Q: The target is a bacterial DUF1918 domain-containing protein, possibly just one domain of it, and the binder is a nanobody. Here are the two sequences.
Target: MFAQVGDRIVVDGIHHEGDRRAGVITAVRHADGAPPYEVRWLDDGRKSLIFPGDEAEIEHSSPTGSKV
Starting nanobody: QVQLQESGGGLVQPGGSLRLSCAASGSISSFLSLGWYRQPPGKQREWVATIFKSGKLDYADSVKGRFAISRDNAKNTVYLQMNDLKPEDTAVYYCNAESMSGGSWGQGTQVTVSS

Co-folded model of the target and the binder:
Amino acid sequence: MFAQVGDRIVVDGIHHEGDRRAGVITAVRHADGAPPYEVRWLDDGRKSLIFPGDEAEIEHSSPTGSKV
Amino acid sequence: QVQLQESGGGLVQPGGSLRLSCAASGSISSFLSLGWYRQPPGKQREWVATIFKSGKLDYADSVKGRFAISRDNAKNTVYLQMNDLKPEDTAVYYCNAESMSGGSWGQGTQVTVSS
């Protein structure tokens, strides 16, 4: 699994159907982009250090591209 | 589908100040978070600051006390006031807006802090 700072993470609420939680990755501790990730949740602004499993999706997000 | 455009970057001496602006093509009042990130030359992108819909603010430790994020919902603009700038603050600064369904990024503005 690979992520960068600024990527979105969406975690399915396996124990609570319909409980999706979205956050933004604010730190990646391993240089190769491997977990764990520091995530700031969009709903409450709290930070969690997570080691995501199969319940999580990384949405790779980047600026639109051209330098000015 | 909101487009974001950063401005206000430039060359500044250490100890100087800059104010970055991020103009949105539409309303920013409904986003869950608005924030700033930066990518120093040759380094990975770093989180800088976030303002939430609730009004809560948070900052990376490296900028706390020197940078201030704010927003003006009437102007659909997010600001980053950067004071006491240091050479390590040199980076391309990106504005970001996030909702539950997705997010938007600007194209970036260069900030260079050099003696």
Where does the nanobody sit, and what holds it there?

A: Residue numbers simply count along each chain. The site combines target strands carrying Arg8, Val24 and Arg40 with loops carrying Val5, Leu42 and Ser61 to Thr64. In CDR3, the binder's Glu98 forms a salt bridge with Arg8 and packs on Arg8, Val24 and Leu42, while the backbones of Ser99 and Met100 hydrogen-bond to Arg8. In CDR2, Asp58 forms a salt bridge with Arg40, Phe52 packs on Arg40 and Gly45, and Lys56 lies close to Arg40 despite their like charges. Leu32 in CDR1 packs on Leu42. The framework helps too: Tyr37 packs on Val5 and Gly6, Trp47 on Thr26 and Arg40, and Trp105 on Gly6 and Ser61 to Pro63. The structures and the outcomes are all computed: they reflect how good each interface is predicted to be, and no experiment backs them.

Q: Start with CDR3. Ser99 gives Arg8 a backbone hydrogen bond. Should I prioritize S99M when choosing which binders to make?

A: No, deprioritize it; predicted binding falls, and the starting design remains the running best. The model gives no pose reliable enough to read contacts from, so the cause is unclear. Methionine is larger and greasier than serine, which may suit a spot beside a charged arginine poorly.

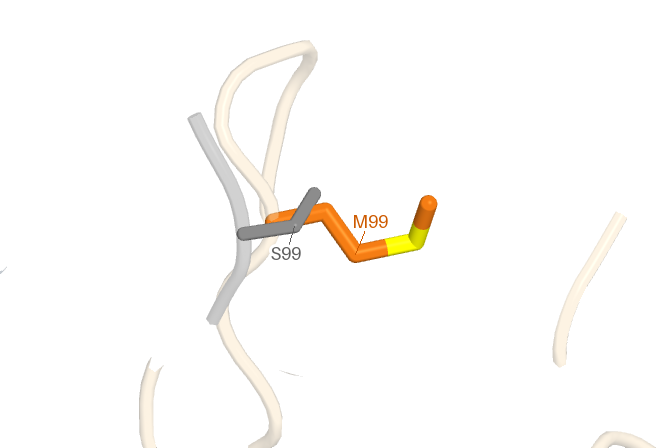
Close-up of S99M, with the old side chain in gray and the new one in orange; no target residue, which would be blue, is close enough to be drawn. These views use one predicted model apiece and draw its polar contacts as dashes; only those that persist from model to model count as bonds in the text.

Q: Next, D58E and S99T together. Asp58 holds Arg40 by a salt bridge and packing, and Ser99 holds Arg8 through its backbone. If both were made, would binding to the target suffer?

A: No, it is predicted to hold steady, and the running best stays. Glu58 keeps the salt bridge and Thr99 keeps the backbone hydrogen bond. The pose shifts: Tyr37 loses Val5 and Gly6, and Trp47 loses Thr26, while Leu32 gains Asp43 and Phe52 gains Leu42 and Asp43. Both changes are chemically mild, which probably explains the small effect.

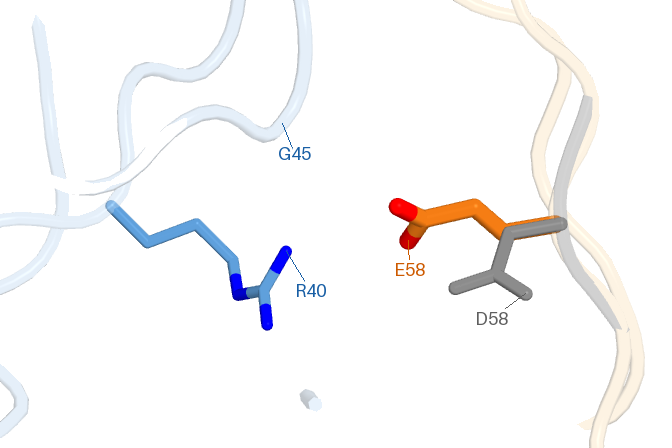
Close-up of D58E near the target's Arg40 and Gly45, with the old binder laid onto the new pose.

Q: Now T50R with E98Q. Thr50, in CDR2, has no steady contact with the target, while Glu98 forms the salt bridge with Arg8 and packs on Val24 and Leu42. Should I expect this pair to boost binding?

A: No, expect a decline, by the model's ranking; the pair is dropped. No dependable pose emerges. Glutamine is nearly the size of glutamate but uncharged, so it can't form that salt bridge. Arg50 also adds positive charge to an arginine-rich site, so the blame can't be divided.

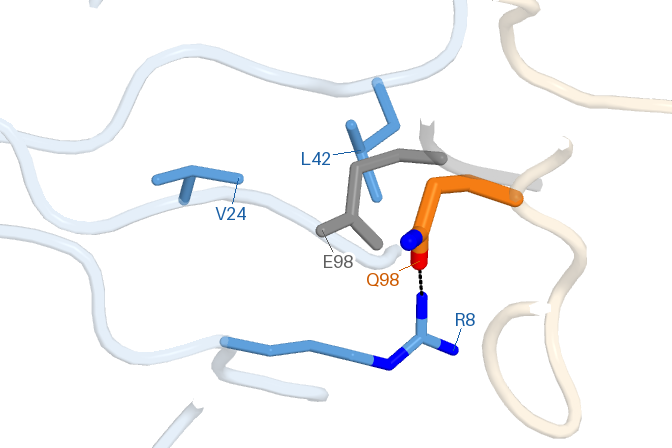
Close-up of E98Q near the target's Arg8, Val24 and Leu42.

Q: S101R and G103P also fall in CDR3, where Ser101 and Gly103 each just graze Arg8. Does the pair reduce the binder's predicted affinity for the target?

A: No, it leaves it about as it is, so the running best stands. Arg101 still only grazes Arg8, and Pro103 has no steady contact. The pose shifts much as it does with D58E and S99T, with the same losses at Tyr37 and Trp47 and the same gains at Leu32 and Phe52. Perhaps little changes because the original residues contribute little contact.

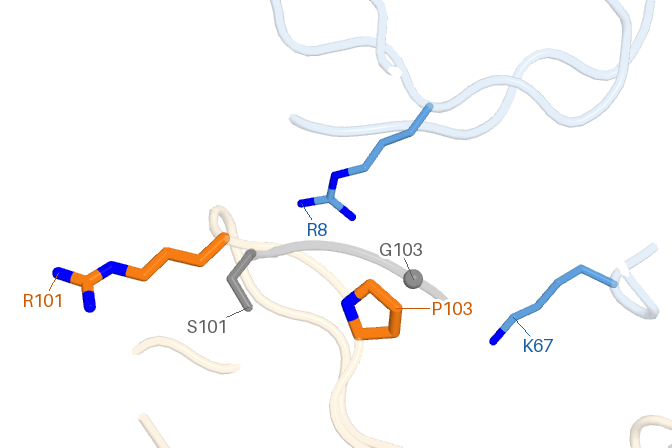
Close-up of S101R and G103P near the target's Arg8 and Lys67.

Q: What happens to binding in the K56Q, G103L variant? Lys56 sits near the like-charged Arg40, and Gly103 grazes Arg8.

A: It likely goes down, and the running best is unchanged. Removing a positive charge near Arg40 sounds helpful, yet the pair ranks worse. No trustworthy pose is available, so the contacts explain nothing here, and either change could be responsible.

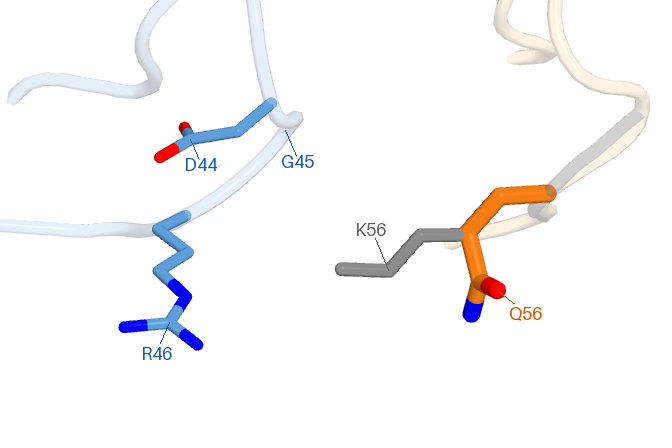
Close-up of K56Q near the target's Asp44, Gly45 and Arg46, with the variant laid onto the earlier design's pose.

Q: Take D58Y alone. Asp58 has the salt bridge with Arg40 and packs on it. Is binding to the target diminished in this variant?

A: No; it is predicted to be enhanced, and D58Y is carried into the new running best. Tyr58 gives up the salt bridge but packs on both Arg40 and Gly45. The larger aromatic surface may make up for the lost charge pairing.

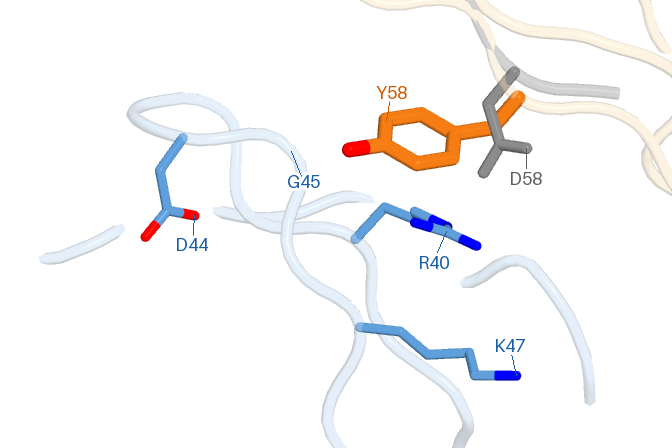
Close-up of D58Y near the target's Arg40, Asp44, Gly45 and Lys47.

Q: On that design, should I prioritize L32W plus G102A? Leu32 packs on Leu42, and Gly102 in CDR3 has only a marginal contact with Arg8.

A: No, deprioritize it; predicted binding falls a long way, and neither change is kept. The pose is too uncertain to interpret. Tryptophan's bulk may fit poorly at position 32, but G102A came along with it, so that remains a guess.

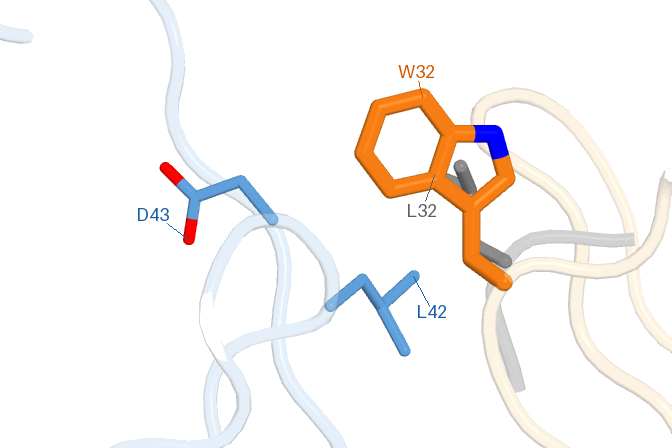
Close-up of L32W near the target's Leu42 and Asp43.

Q: If E98D were made, would binding suffer? Glu98 pairs with Arg8 and packs on Val24 and Leu42.

A: Yes, the model expects binding to suffer badly, and glutamate stays. This is a single change that preserves the negative charge, so charge alone seems not to be enough. Aspartate is one carbon shorter and may not serve both the salt bridge and the packing. With no confident pose, that is only an inference.

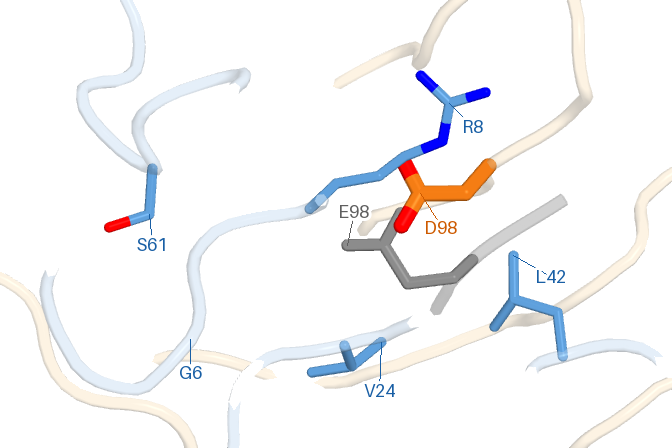
Close-up of E98D near the target's Gly6, Arg8, Val24, Leu42 and Ser61.

Q: Should I expect L32R with F52S to boost binding? In the running best, Leu32 packs on Leu42, and Phe52 packs on Arg40, Leu42 and Gly45.

A: No, expect a steep decline, on the prediction; both changes are discarded. No usable pose results. Arg32 brings positive charge to an arginine-rich site, and Ser52 gives up an aromatic surface. Either could be the cause.

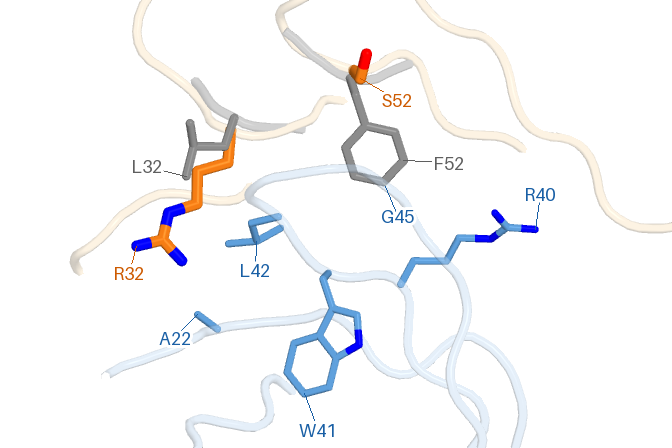
Close-up of L32R and F52S near the target's Ala22, Arg40, Trp41, Leu42 and Gly45, with the variant laid onto the earlier design's pose.

Q: Does G103Q, on its own, reduce the binder's predicted affinity for the target? Gly103 merely grazes Arg8.

A: Yes, it reduces it, and glycine is retained. Yet Gln103 hydrogen-bonds to Arg40 and packs on it. The binder also adopts a different pose, so the new contact may come at the expense of the original arrangement. A gained hydrogen bond doesn't guarantee a better interface.

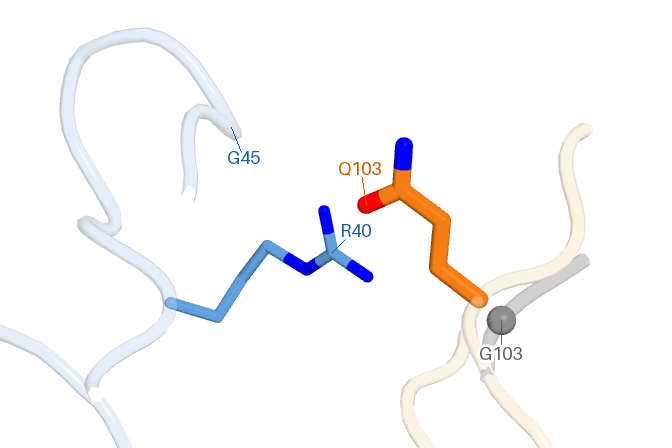
Close-up of G103Q near the target's Arg40 and Gly45, with the old binder laid onto the new pose.

Q: What happens to binding in the L32D, K56L variant? Leu32 packs on Leu42, and in this design Lys56 makes only slight contact with Asp44.

A: It likely stays put, so the running best does too. Asp32 still packs on Leu42, and Leu56 still makes only slight contact with Asp44. The nearly unchanged contacts fit the flat result, though two opposing effects could also cancel.

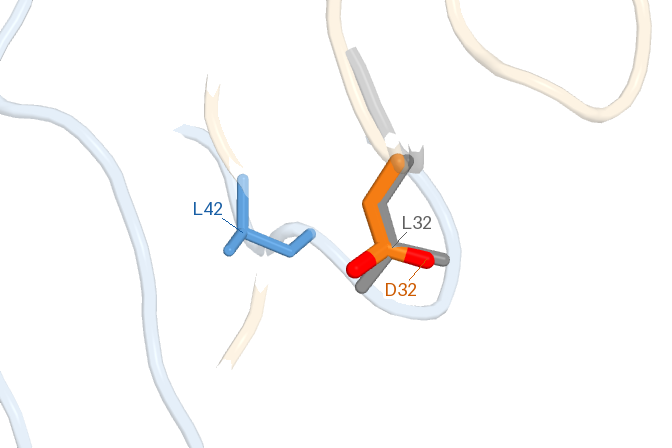
Close-up of L32D near the target's Leu42.

Q: Is binding to the target diminished in the Y58W, S99F variant? Tyr58 packs on Arg40 and Gly45, and Ser99 has its backbone hydrogen bond to Arg8.

A: Yes, greatly diminished, according to the model, and neither change is kept. There is no reliable pose. Both new side chains are bulkier, which may be too much for the space. S99M also ranked worse, but this pair doesn't show which change does the damage.

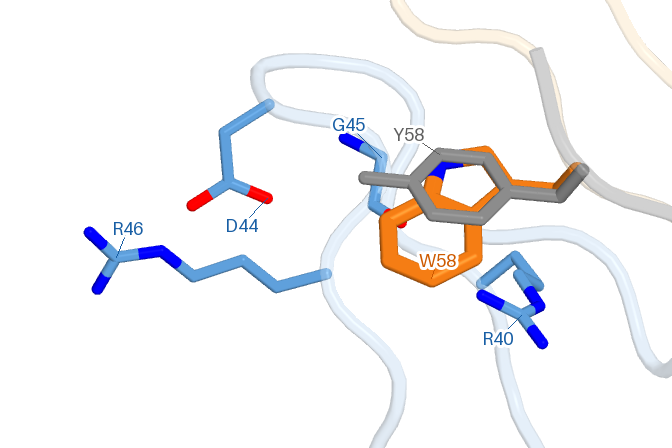
Close-up of Y58W near the target's Arg40, Asp44, Gly45 and Arg46.

Q: Should I prioritize L32A with Y58D? Leu32 packs on Leu42, and Tyr58 packs on Arg40 and Gly45.

A: Yes, prioritize it; predicted binding rises, and both changes carry forward. Ala32 still packs on Leu42, and Asp58 restores the salt bridge with Arg40. Elsewhere, Arg45 now packs on Ser62, Trp47 packs on Arg40, and the Lys56 side chain hydrogen-bonds to Gly45's backbone. This running best differs from the starting design only at Ala32, so the ranking favors alanine there when Asp58 is present. The smaller side chain may let its neighbors settle better.

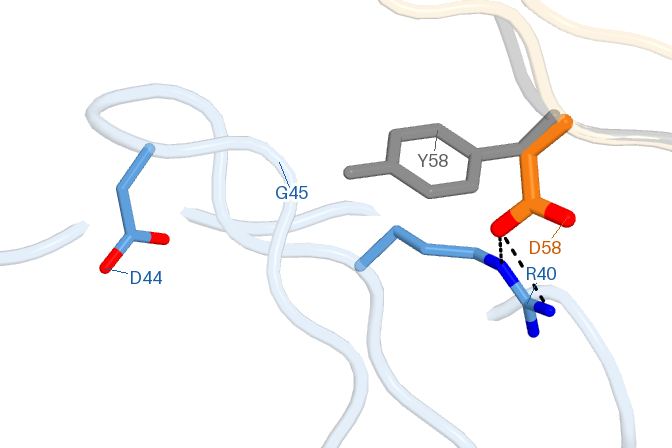
Close-up of Y58D near the target's Arg40, Asp44 and Gly45.

Q: If K56M and S99D were made, would binding suffer? Lys56 now hydrogen-bonds to Gly45's backbone, and Ser99's backbone bonds to Arg8.

A: Yes, binding would be expected to suffer, so lysine and serine stay. Met56 packs on Gly45 but loses the hydrogen bond. Asp99 keeps its backbone bond to Arg8, and Met100 gains packing on Arg21. Losing lysine's polar contact is a plausible cause, but S99D can't be ruled out.

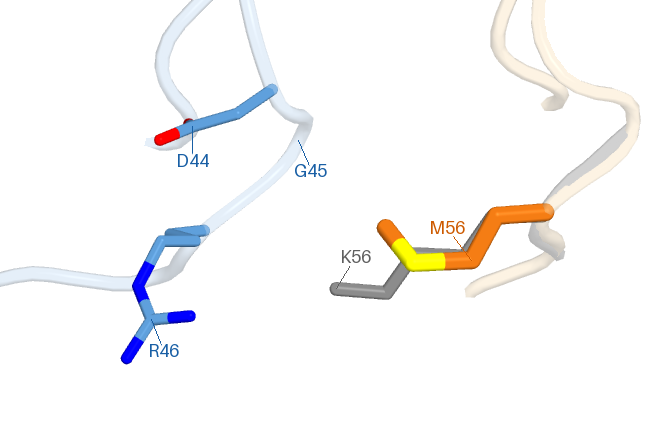
Close-up of K56M near the target's Asp44, Gly45 and Arg46.

Q: Should I expect A32G to boost binding? Ala32 packs on Leu42.

A: No, expect a decline, in the model's view; alanine stays. Gly32 hardly reaches Leu42. Arg45 loses Ser62, and Met100 swaps Leu42 for Arg20. Glycine has no side chain to pack with, so even alanine's small methyl group seems to matter.

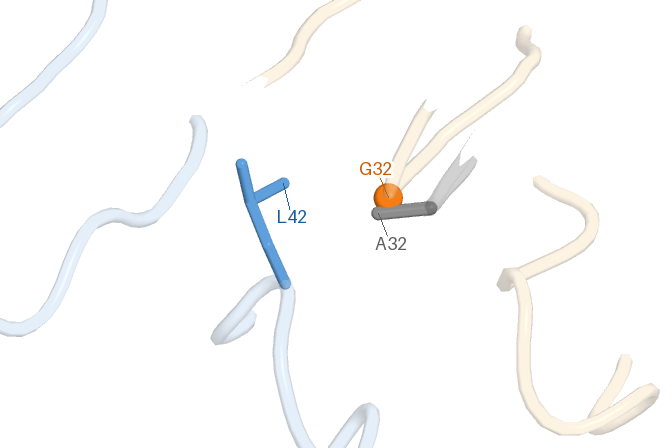
Close-up of A32G near the target's Leu42.

Q: Does F52Y with G102S reduce the binder's predicted affinity for the target? Phe52 packs on Arg40 and Gly45, and Gly102 has only a faint contact with Arg8.

A: No, it raises it, and both changes join the running best. Tyr52 keeps its packing on Gly45 but not on Arg40, while Ser102 gains a backbone hydrogen bond to Arg8. That extra bond may help, as may a tyrosine that stays aromatic while adding a polar group. The pair doesn't separate them.

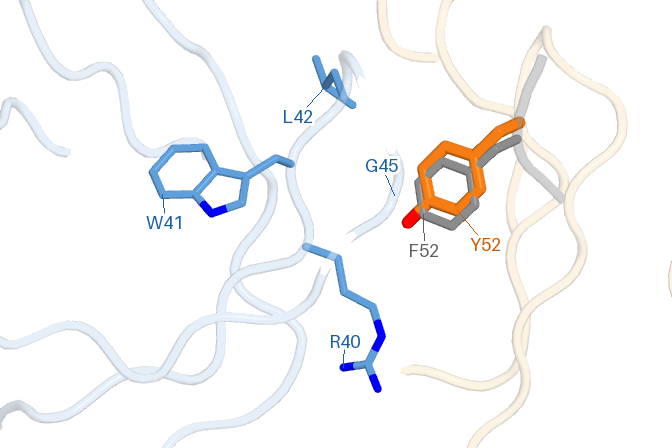
Close-up of F52Y near the target's Arg40, Trp41, Leu42 and Gly45.

Q: What happens to binding in the A32W, Y52F variant? Ala32 packs on Leu42, and Tyr52 packs on Gly45.

A: It likely goes down, and both changes are rejected. Trp32 packs on Leu42 and Asp43, Phe52 regains Arg40, and Lys56 packs on Gly45, while Arg45 loses Ser62. More packing doesn't bring a better ranking here. Tryptophan may simply be too bulky, though Y52F could contribute.

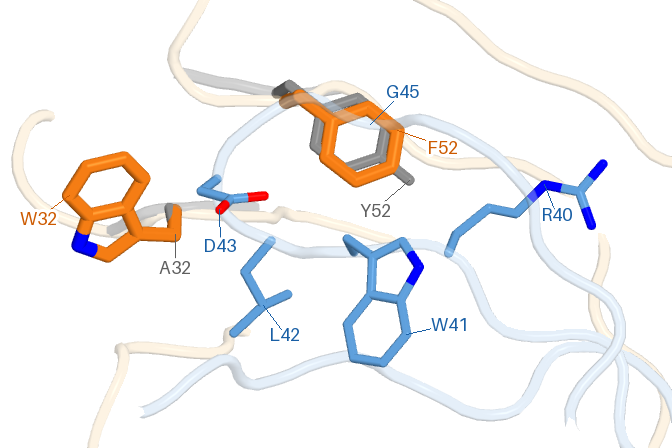
Close-up of Y52F and A32W near the target's Arg40, Trp41, Leu42, Asp43 and Gly45.

Q: Which design finishes as the overall best?

A: The one with Ala32, Tyr52 and Ser102, and with Asp58 as in the starting nanobody. It is predicted to bind far better than the start, with a confidently modelled interface.
Final nanobody: QVQLQESGGGLVQPGGSLRLSCAASGSISSFASLGWYRQPPGKQREWVATIYKSGKLDYADSVKGRFAISRDNAKNTVYLQMNDLKPEDTAVYYCNAESMSSGSWGQGTQVTVSS

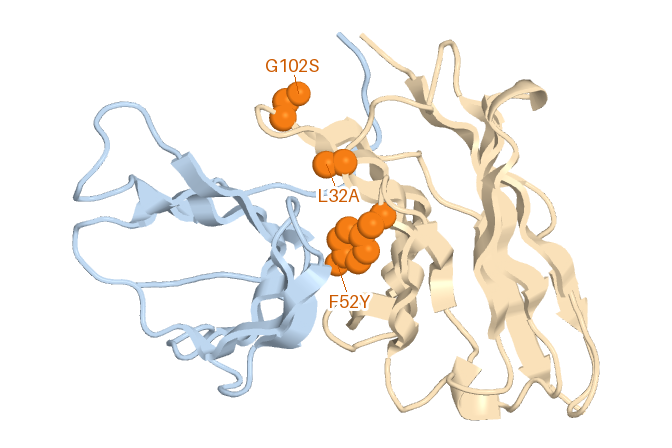
The whole final complex, with the target in pale blue, the binder in pale orange, and the side chains that differ from the start as orange spheres.

Q: So what does this target want from a binder?

A: The predictions favor matching its arginines with well-placed acids. Position 98 is the clearest case: keep glutamate, since shortening it to aspartate alone is costly, and the pair that removes its charge also falls. At position 58, facing Arg40, aspartate works in the final design. Tyrosine beats it when Leu32 is present, and glutamate looks tolerable, but the pair containing tryptophan does badly.

Position 32, against Leu42, favors a small nonpolar side chain: alanine ranks above leucine with Asp58 present, and glycine is too little. Both pairs with tryptophan fall, as does the one with arginine, though their partners share the doubt. At position 52, an aromatic residue looks best, with tyrosine in the final design and serine part of a steep loss.

Near Arg8, the predictions favor a small polar residue at 99, where serine serves well and threonine seems tolerated. Serine at 102 comes with a gain, though not one proven to be its own. Lysine at 56 is worth keeping while it bonds to Gly45's backbone, though leucine was neutral in an earlier design without that bond. Leave glycine at 103 rather than adding glutamine. Above all, avoid bulk or extra positive charge at this site, and don't assume that more contacts mean better binding.